# Substitutions in a nanobody against a SigE family sigma factor

The target was a SigE family RNA polymerase sigma factor from Micromonosporaceae.

Target sequence: MTFEEYVHARGAALVRFARLLTGDDHRADDLVQEVLAKAYVRWRRISSADRPDVYVRRMLVNGNTSWWRRRSNRELSVAEVADRPSGADLGTNASERDFMWRLVTRLPPRQRAVLVLRYYEDLDDATIAEILDCSPVTVRTTALRALAILRDRYRAFEPIMGGNRD

Starting nanobody, numbered sequentially along the chain: QVQLQESGGGLVQAGGSLRLSCAASGSSLSNYGMGWYRQAPGKQRELLASIFVFGVTKYADSVKDRFTISRDNAKNTVYLQINSLKPEDTAVYYCNSKSLFSGPSEGGYWGQGTQVTVSS

The predicted pose of the binder on its target:
Amino acid sequence: MTFEEYVHARGAALVRFARLLTGDDHRADDLVQEVLAKAYVRWRRISSADRPDVYVRRMLVNGNTSWWRRRSNRELSVAEVADRPSGADLGTNASERDFMWRLVTRLPPRQRAVLVLRYYEDLDDATIAEILDCSPVTVRTTALRALAILRDRYRAFEPIMGGNRD
Amino acid sequence: QVQLQESGGGLVQAGGSLRLSCAASGSSLSNYGMGWYRQAPGKQRELLASIFVFGVTKYADSVKDRFTISRDNAKNTVYLQINSLKPEDTAVYYCNSKSLFSGPSEGGYWGQGTQVTVSS
Repeated sequence: MTFEEYVHARGAALVRFARLLTGDDHRADDLVQEVLAKAYVRWRRISSADRPDVYVRRMLVNGNTSWWRRRSNRELSVAEVADRPSGADLGTNASERDFMWRLVTRLPPRQRAVLVLRYYEDLDDATIAEILDCSPVTVRTTALRALAILRDRYRAFEPIMGGNRD
Repeated sequence: QVQLQESGGGLVQAGGSLRLSCAASGSSLSNYGMGWYRQAPGKQRELLASIFVFGVTKYADSVKDRFTISRDNAKNTVYLQINSLKPEDTAVYYCNSKSLFSGPSEGGYWGQGTQVTVSS
């Protein structure tokens, strides 16, 4: 597969992944452009791998982590989560998706990457561990911590979005 | 890829109860949220109950006093207990994997369905 064929086939999916990973459409576009430029230079190596998509996703995750190291990630904006306008117009499912996205984008970068890879990309923990350069045990523990935070935040905001039954 | 199989439907008298099961193969349900739906003839598919991957449950207002969703990770199965059944509950009942990032009816894996028929 040529680089041009890869970008044509996978480009939209990479942008969507980057948007979930960064929480910001502008940063996602910049990240994808940087990663694709680097992937072009290395394309013979990447295309000879068993799973080029794993390699490119690793580049996206690493690039996003570098952005967070340059910026303080201690600034959690509760107001941005509570007041962030929804772009979705597709009823209850779209509103629930937007609410979940808001909760996920407030997680630390490593936790966010794990949840996006597991639940959006539907990857197993061994593959996620390969992408993140860690052990499958670390993936599971990171996911458990992230899910506990999401559960607590979901319950805190649930009266605003509707009722629930535990 | 996960594959889902519903069971536990059948013919029941009004006021009766059934326990529907959704067994999964190919992947662990502990990594997915799950939703139960129904579709009566000539009607659109209706979301009844959800259980998120982080354990929170939600119910449609029409059923929240009568239906209970639960999960048994050891059996890789999600259940829907349906009580005080009415003829209006007659439908095919489906389970669906619920993605953290998508609505219950958008994406994920669907079962084949199980028929519930409530006689008056």

Nothing here was measured: the structures were computed, and every effect on binding was judged from a model's assessment of the predicted interface.

Candidate 1. F101V scored below the parent sequence, at this point the starting nanobody. In CDR3, binder F101 had rested against target V104, L115, V116, Y119 and Y120, whereas the valine variant could not be placed reliably. In this background, the large ring was probably needed to fill that hydrophobic patch.

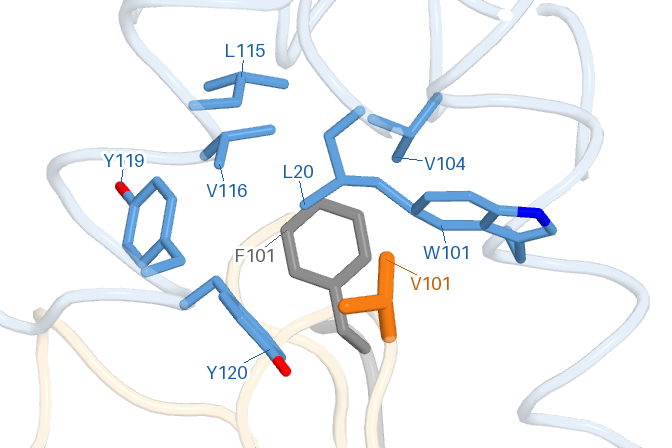
F101V, with the old side chain in gray, the new one in orange, and target residues including V104, L115, Y119 and Y120 in blue. The close-ups each come from a single predicted structure, whose polar contacts are dashed; the discussion ignores those that don't recur across predictions.

Candidate 2. F54S/T57V/Y59F/S105W came out behind in the prediction. In CDR2, binder F54 had lain against target M100, L147, R151 and Y154. Binder T57 had hydrogen-bonded to the backbone of target R165, a residue binder Y59 only grazed, and binder S105 had bonded to target N93. The new arrangement was uncertain, and losing the ring or either hydrogen bond could have been responsible.

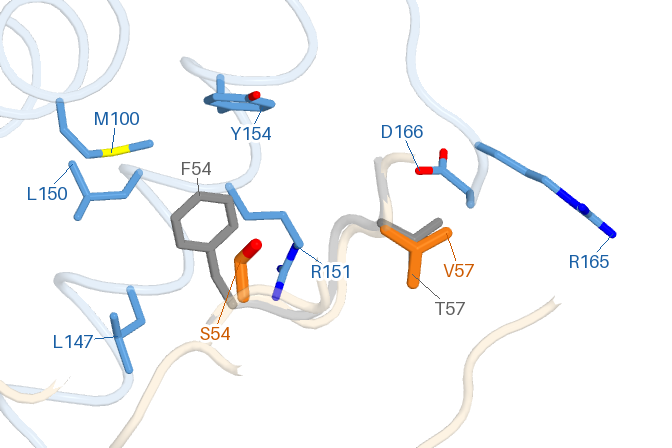
F54S and T57V, laid onto the parent's pose, with target M100, L147, Y154 and R165.

Candidate 3. With F101Q, the nanobody scored below the parent sequence. No dependable binding mode emerged. Glutamine offered a polar amide where the ring had met target V104, L115 and their neighbours, presumably a poor match for so nonpolar a surface.

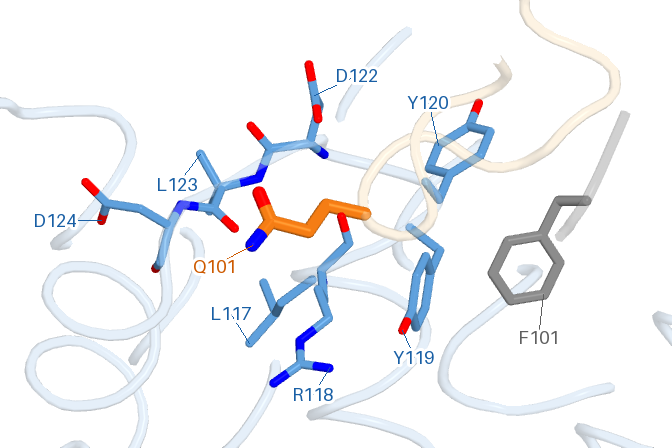
F101Q, overlaid on the parent's pose, with target R118, Y119, Y120 and D122.

Candidate 4. The prediction put V56N behind the parent sequence. Binder V56 had leaned on target Y154 and R155, and the variant's position was unresolved. Asparagine is close to valine in size, so the cost may have come from placing a polar group against the tyrosine ring.

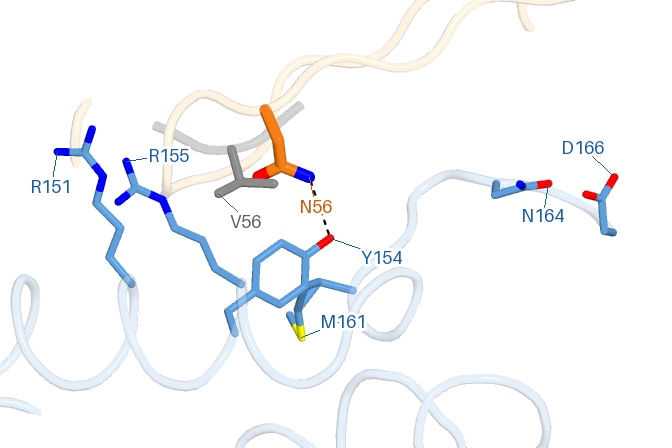
V56N with target R151, Y154 and R155.

Candidate 5. F52L/F101N/Y109Q scored below the parent sequence. It replaced binder F52, which had touched target E96, M100 and Y154, binder F101 in the hydrophobic patch, and binder Y109, which had hydrogen-bonded to target D122. With these rings removed together and no trustworthy complex to inspect, the loss could not be assigned to one substitution.

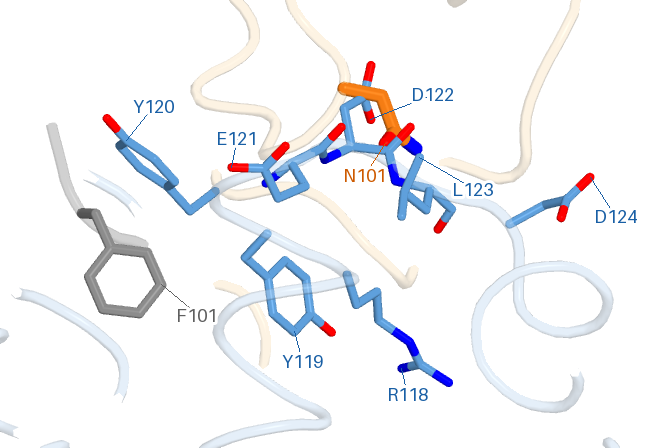
F101N, laid onto the parent's pose, with target Y119, Y120 and D122.

Candidate 6. V53I came out behind in the prediction. Binder V53 had sat against target Y119 and L147, and one added methylene left the model unsure where the nanobody belonged. The contacts did not explain why so conservative a change mattered.

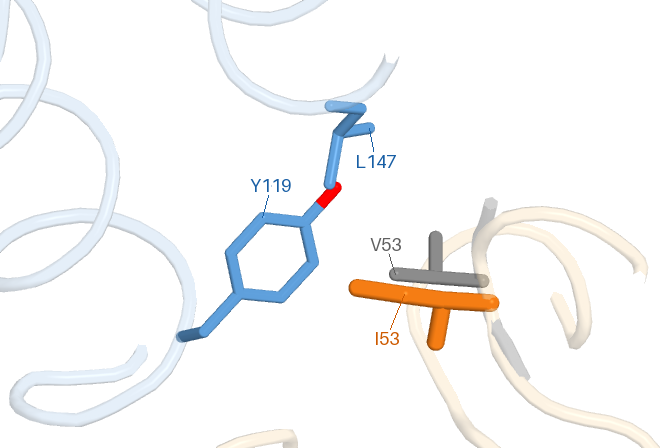
V53I with target Y119 and L147.

Candidate 7. Together, F52P/V53L/Y59E/L100Q scored below the parent sequence. Binder L100 had met target M100, Y119 and L150, a nonpolar surface that probably suited glutamine poorly. Proline at binder position 52 also removed a ring and may have distorted CDR2. The modelled complex was too uncertain to separate these effects from those of the other substitutions.

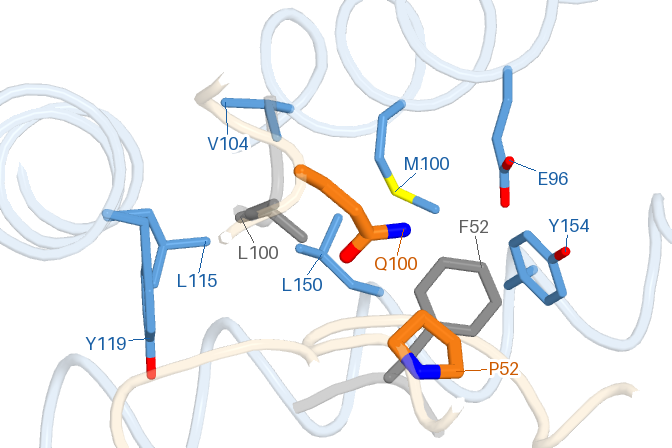
L100Q and F52P, overlaid on the parent's pose, with target M100, Y119, L150 and Y154.

Candidate 8. S50Y came out ahead in the prediction and became the parent sequence. Neither serine nor tyrosine at this CDR2 position held a consistent contact with the target. The nanobody shifted, and binder F52 lost its contact with target M100. The contacts did not account for the gain, although the bulkier side chain may have acted indirectly by reseating the binder.

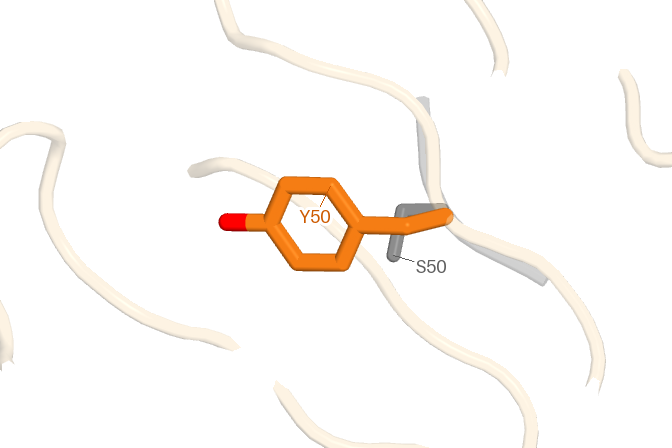
S50Y, with no target residue near enough to be drawn.

Candidate 9. V56G/S99H/F101L scored far below the parent sequence. Glycine removed the side chain that had met target Y154 and R155, while leucine replaced a ring lying among target W101, V104, L115, V116, Y119 and Y120. Binder S99 had only brushed target Y119. The variant had no reliable placement, and weakening the nonpolar contacts of both loops was a plausible cause.

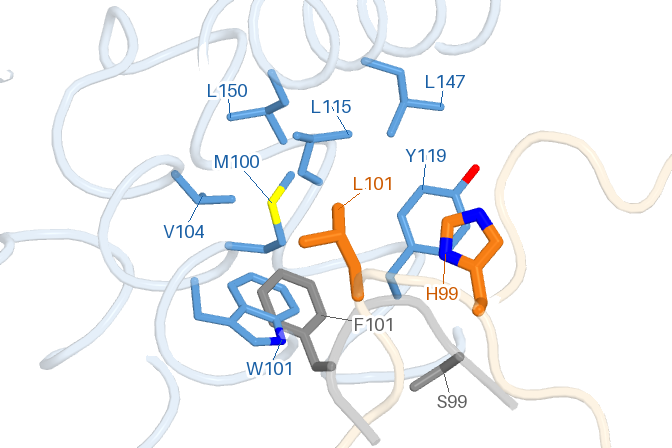
F101L and S99H with target W101, V104, L115 and Y119.

Candidate 10. F52V/S99R/L100M scored above the parent sequence, and all three substitutions were carried forward. Binder R99 formed a salt bridge with target D122, which neutral serine could not offer. The flexible binder M100 kept leucine's contact with target Y119 and also reached target M100. Binder V52 still touched target Y154, and as the nanobody shifted, binder Y50 settled against target Y154 and P159 and hydrogen-bonded to the former. The smaller valine may have made room for this, though no substitution was tested alone.

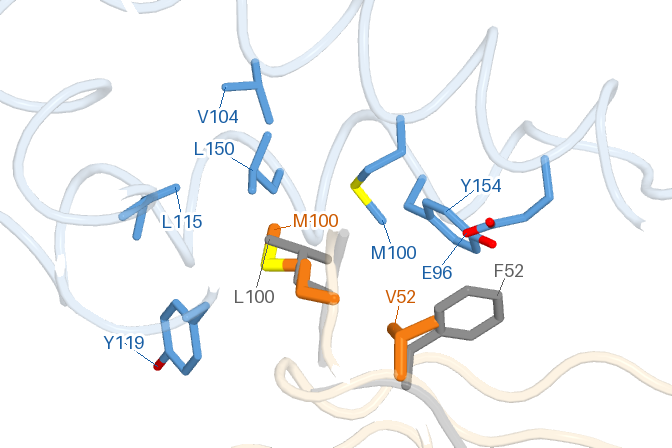
L100M and F52V with target M100, Y119, L150 and Y154.

Candidate 11. N31R/F101V/S102L/G103L came out ahead in the prediction and became the parent sequence. In CDR1, binder R31 kept asparagine's contact with target Y119, hydrogen-bonded to the backbone of target R118 and L123 despite the nearby positive charge of R118, and took over the salt bridge to target D122. Binder R99 bonded instead to the backbone of target Y120. Where glycine had only grazed target R16, binder L103 lay along target R16, R19 and L20, while binder L102 made little contact. Binder V101 met target L20, W101 and V104, a smaller patch than the ring had covered. Since F101V alone had scored below the starting nanobody, the surrounding substitutions probably made it tolerable.

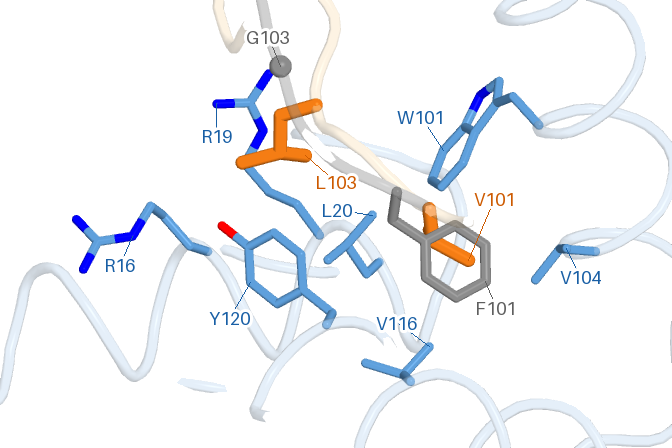
F101V and G103L with target R16, R19, L20, W101 and V104.

Candidate 12. L103K scored below the parent sequence. The lysine left target R16, R19 and L20 and merely skimmed target R97. Binder P104 also lost its backbone hydrogen bond to target R97, and binder L47 parted from target N93. A positive charge was probably unwelcome beside the arginines, whereas leucine could lie against their aliphatic stems.

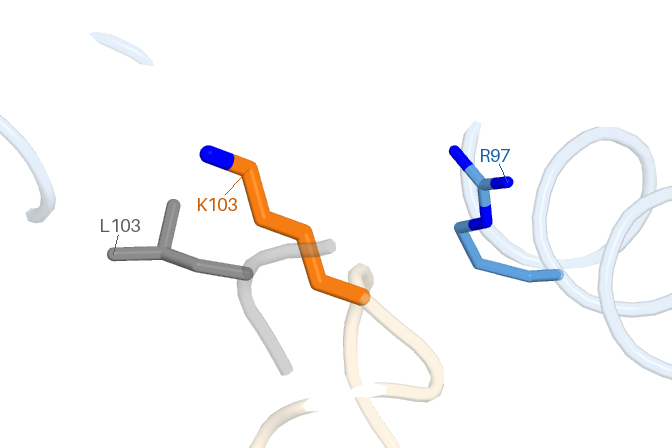
L103K with target R97, the parent binder laid onto the new pose.

Candidate 13. The prediction placed V56W/K98Q/R99F far behind the parent sequence. Binder V56 had touched target Y154, binder R99 had lain against target Y120 and bonded to its backbone, and binder K98 had hardly reached the target. No credible complex emerged. Tryptophan may have crowded CDR2, and the phenylalanine side chain could not replace arginine's hydrogen bond.

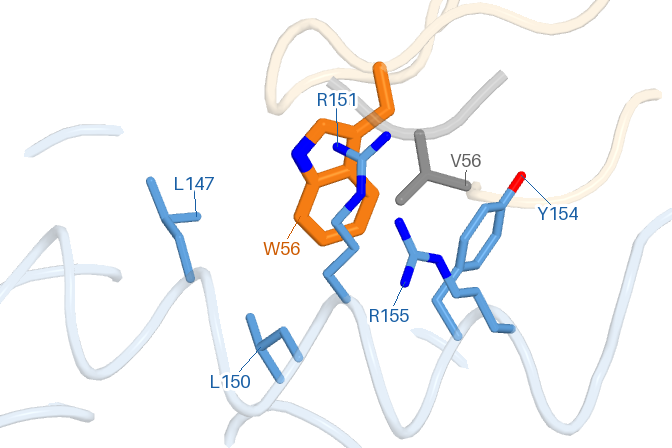
V56W with target R151, Y154 and R155.

Candidate 14. V53W scored below the parent sequence. Valine had touched only target Y119, while tryptophan also reached target M100, V104, L115 and L150. However, binder M100 lost target M100, binder F54 lost target L147, and binder L47 lost target N93. The indole apparently competed for a surface its neighbours already served, consistent with the poor showing of isoleucine and leucine here.

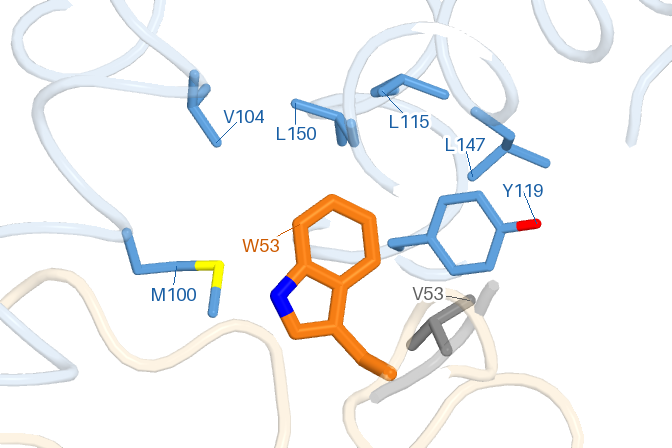
V53W with target M100, V104, L115, Y119 and L150.

Candidate 15. With V52N, the design came out far behind in the prediction. Asparagine kept valine's contact with target Y154 but lost target M100, and binder Y50 no longer rested against target Y154 and P159. New CDR3 contacts with target L147 and R97 did not compensate. This suggested that a nonpolar residue at binder position 52 also helped seat the nearby tyrosine.

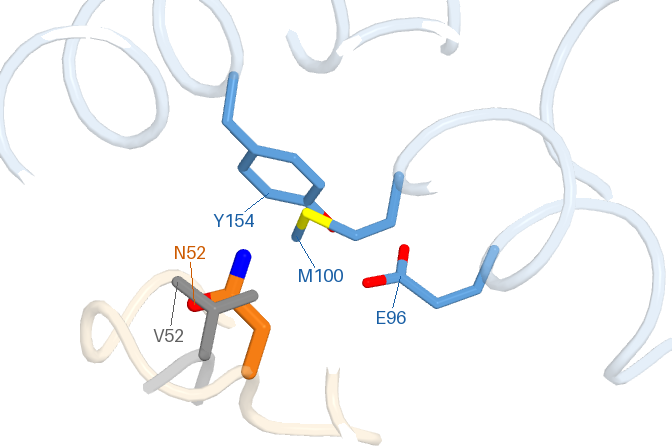
V52N with target E96, M100 and Y154.

Candidate 16. K58R/L103S/P104Y scored far below the parent sequence. Binder R58 behaved much like the lysine, touching target Y154 and P159 and bonding to nearby target backbone. Binder S103, however, gave up target R16, R19 and L20, and binder Y104 lacked proline's backbone hydrogen bond to target R97. The CDR3 substitutions seemed the likelier cause, though binder L47, Y50 and A60 also lost contacts.

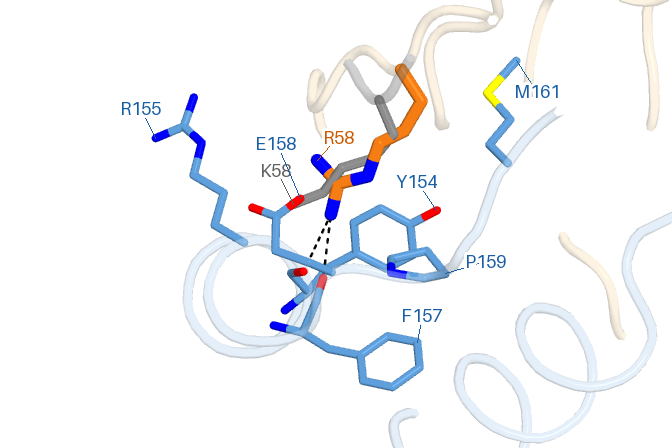
K58R with target Y154, F157, P159 and M161.

Candidate 17. Y50R/F54L/L103F/P104D came out far behind in the prediction. Binder R50 and D104 formed salt bridges with target E96 and R97, respectively, and binder L54 retained phenylalanine's partners. But the nanobody moved, binder position 50 lost its ring contacts with target Y154, P159 and M161, and binder F103 traded target R16 and R19 for target V116, Y119 and Y120. The new charge pairs apparently could not repay the disrupted fit.

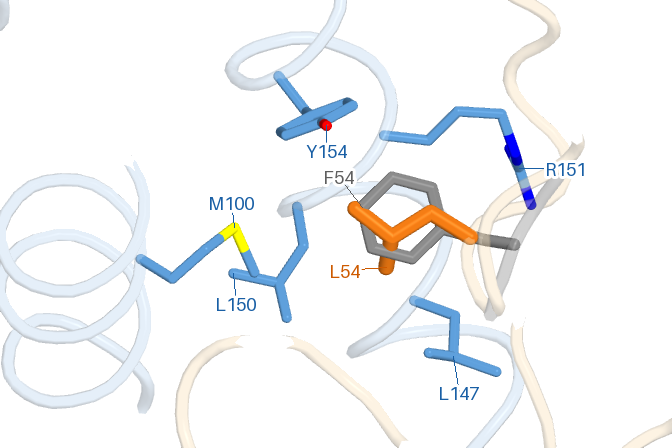
F54L with target M100, L147, L150, R151 and Y154.

Candidate 18. V52F/R99L/L103Y scored far below the parent sequence. Binder F52 met the same residues as valine, binder L99 touched target Y120 without the hydrogen bond, and binder Y103 kept only target L20. The nanobody shifted, gaining polar contacts with target E96 and D122 but pulling binder L47 away from target N93 and M161. Either the added bulk or the lost hydrogen bond could have contributed.

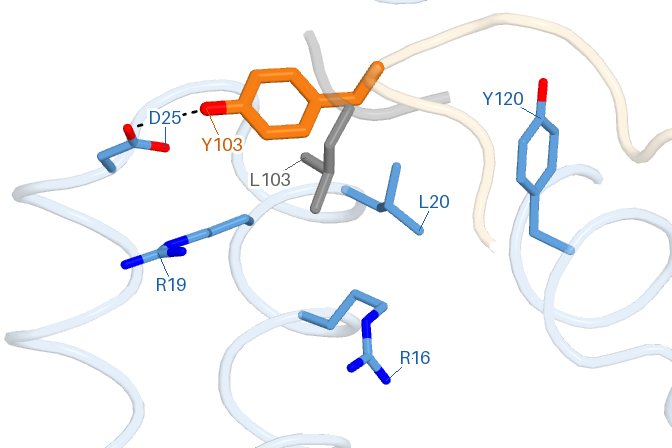
L103Y with target R16, R19, L20 and Y120.

The best design overall was candidate 11, carrying N31R/S50Y/F52V/S99R/L100M/F101V/S102L/G103L. It came out far ahead of the starting nanobody in the prediction, and its interface was modelled with confidence.

Final sequence: QVQLQESGGGLVQAGGSLRLSCAASGSSLSRYGMGWYRQAPGKQRELLAYIVVFGVTKYADSVKDRFTISRDNAKNTVYLQINSLKPEDTAVYYCNSKRMVLLPSEGGYWGQGTQVTVSS

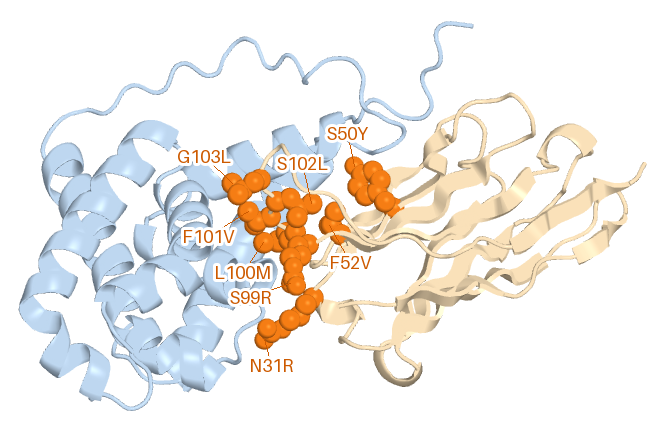
The whole final complex, with the target in pale blue, the binder in pale orange, and side chains that differ from the start as orange spheres.

Against this target, the predictions favored a nonpolar core shared between CDR2 and CDR3. In CDR2, that meant aromatic Y50 and F54 with compact valines at 52, 53 and 56, together covering target M100, Y119, the helix from L147 to Y154, and P159. In CDR3, it meant aliphatic side chains: binder M100 against target M100, L115, Y119 and L150, binder V101 against target L20, W101 and V104, and binder L103 along target R16, R19 and L20. Around this core, the favored design used long, positively charged hydrogen-bond donors, with binder R31 pairing with target D122, and binder R31, K58 and R99 all reaching the target's backbone. Most of the retained substitutions arrived in groups, so their individual value remained an inference.

The predictions disfavored polar or charged replacements at binder positions 52, 56, 101 and 103, side chains larger than valine at 53, and shrinking F101 without supporting changes. Extra contacts or salt bridges brought no predicted gain in binding when they came with the loss of established nonpolar contacts.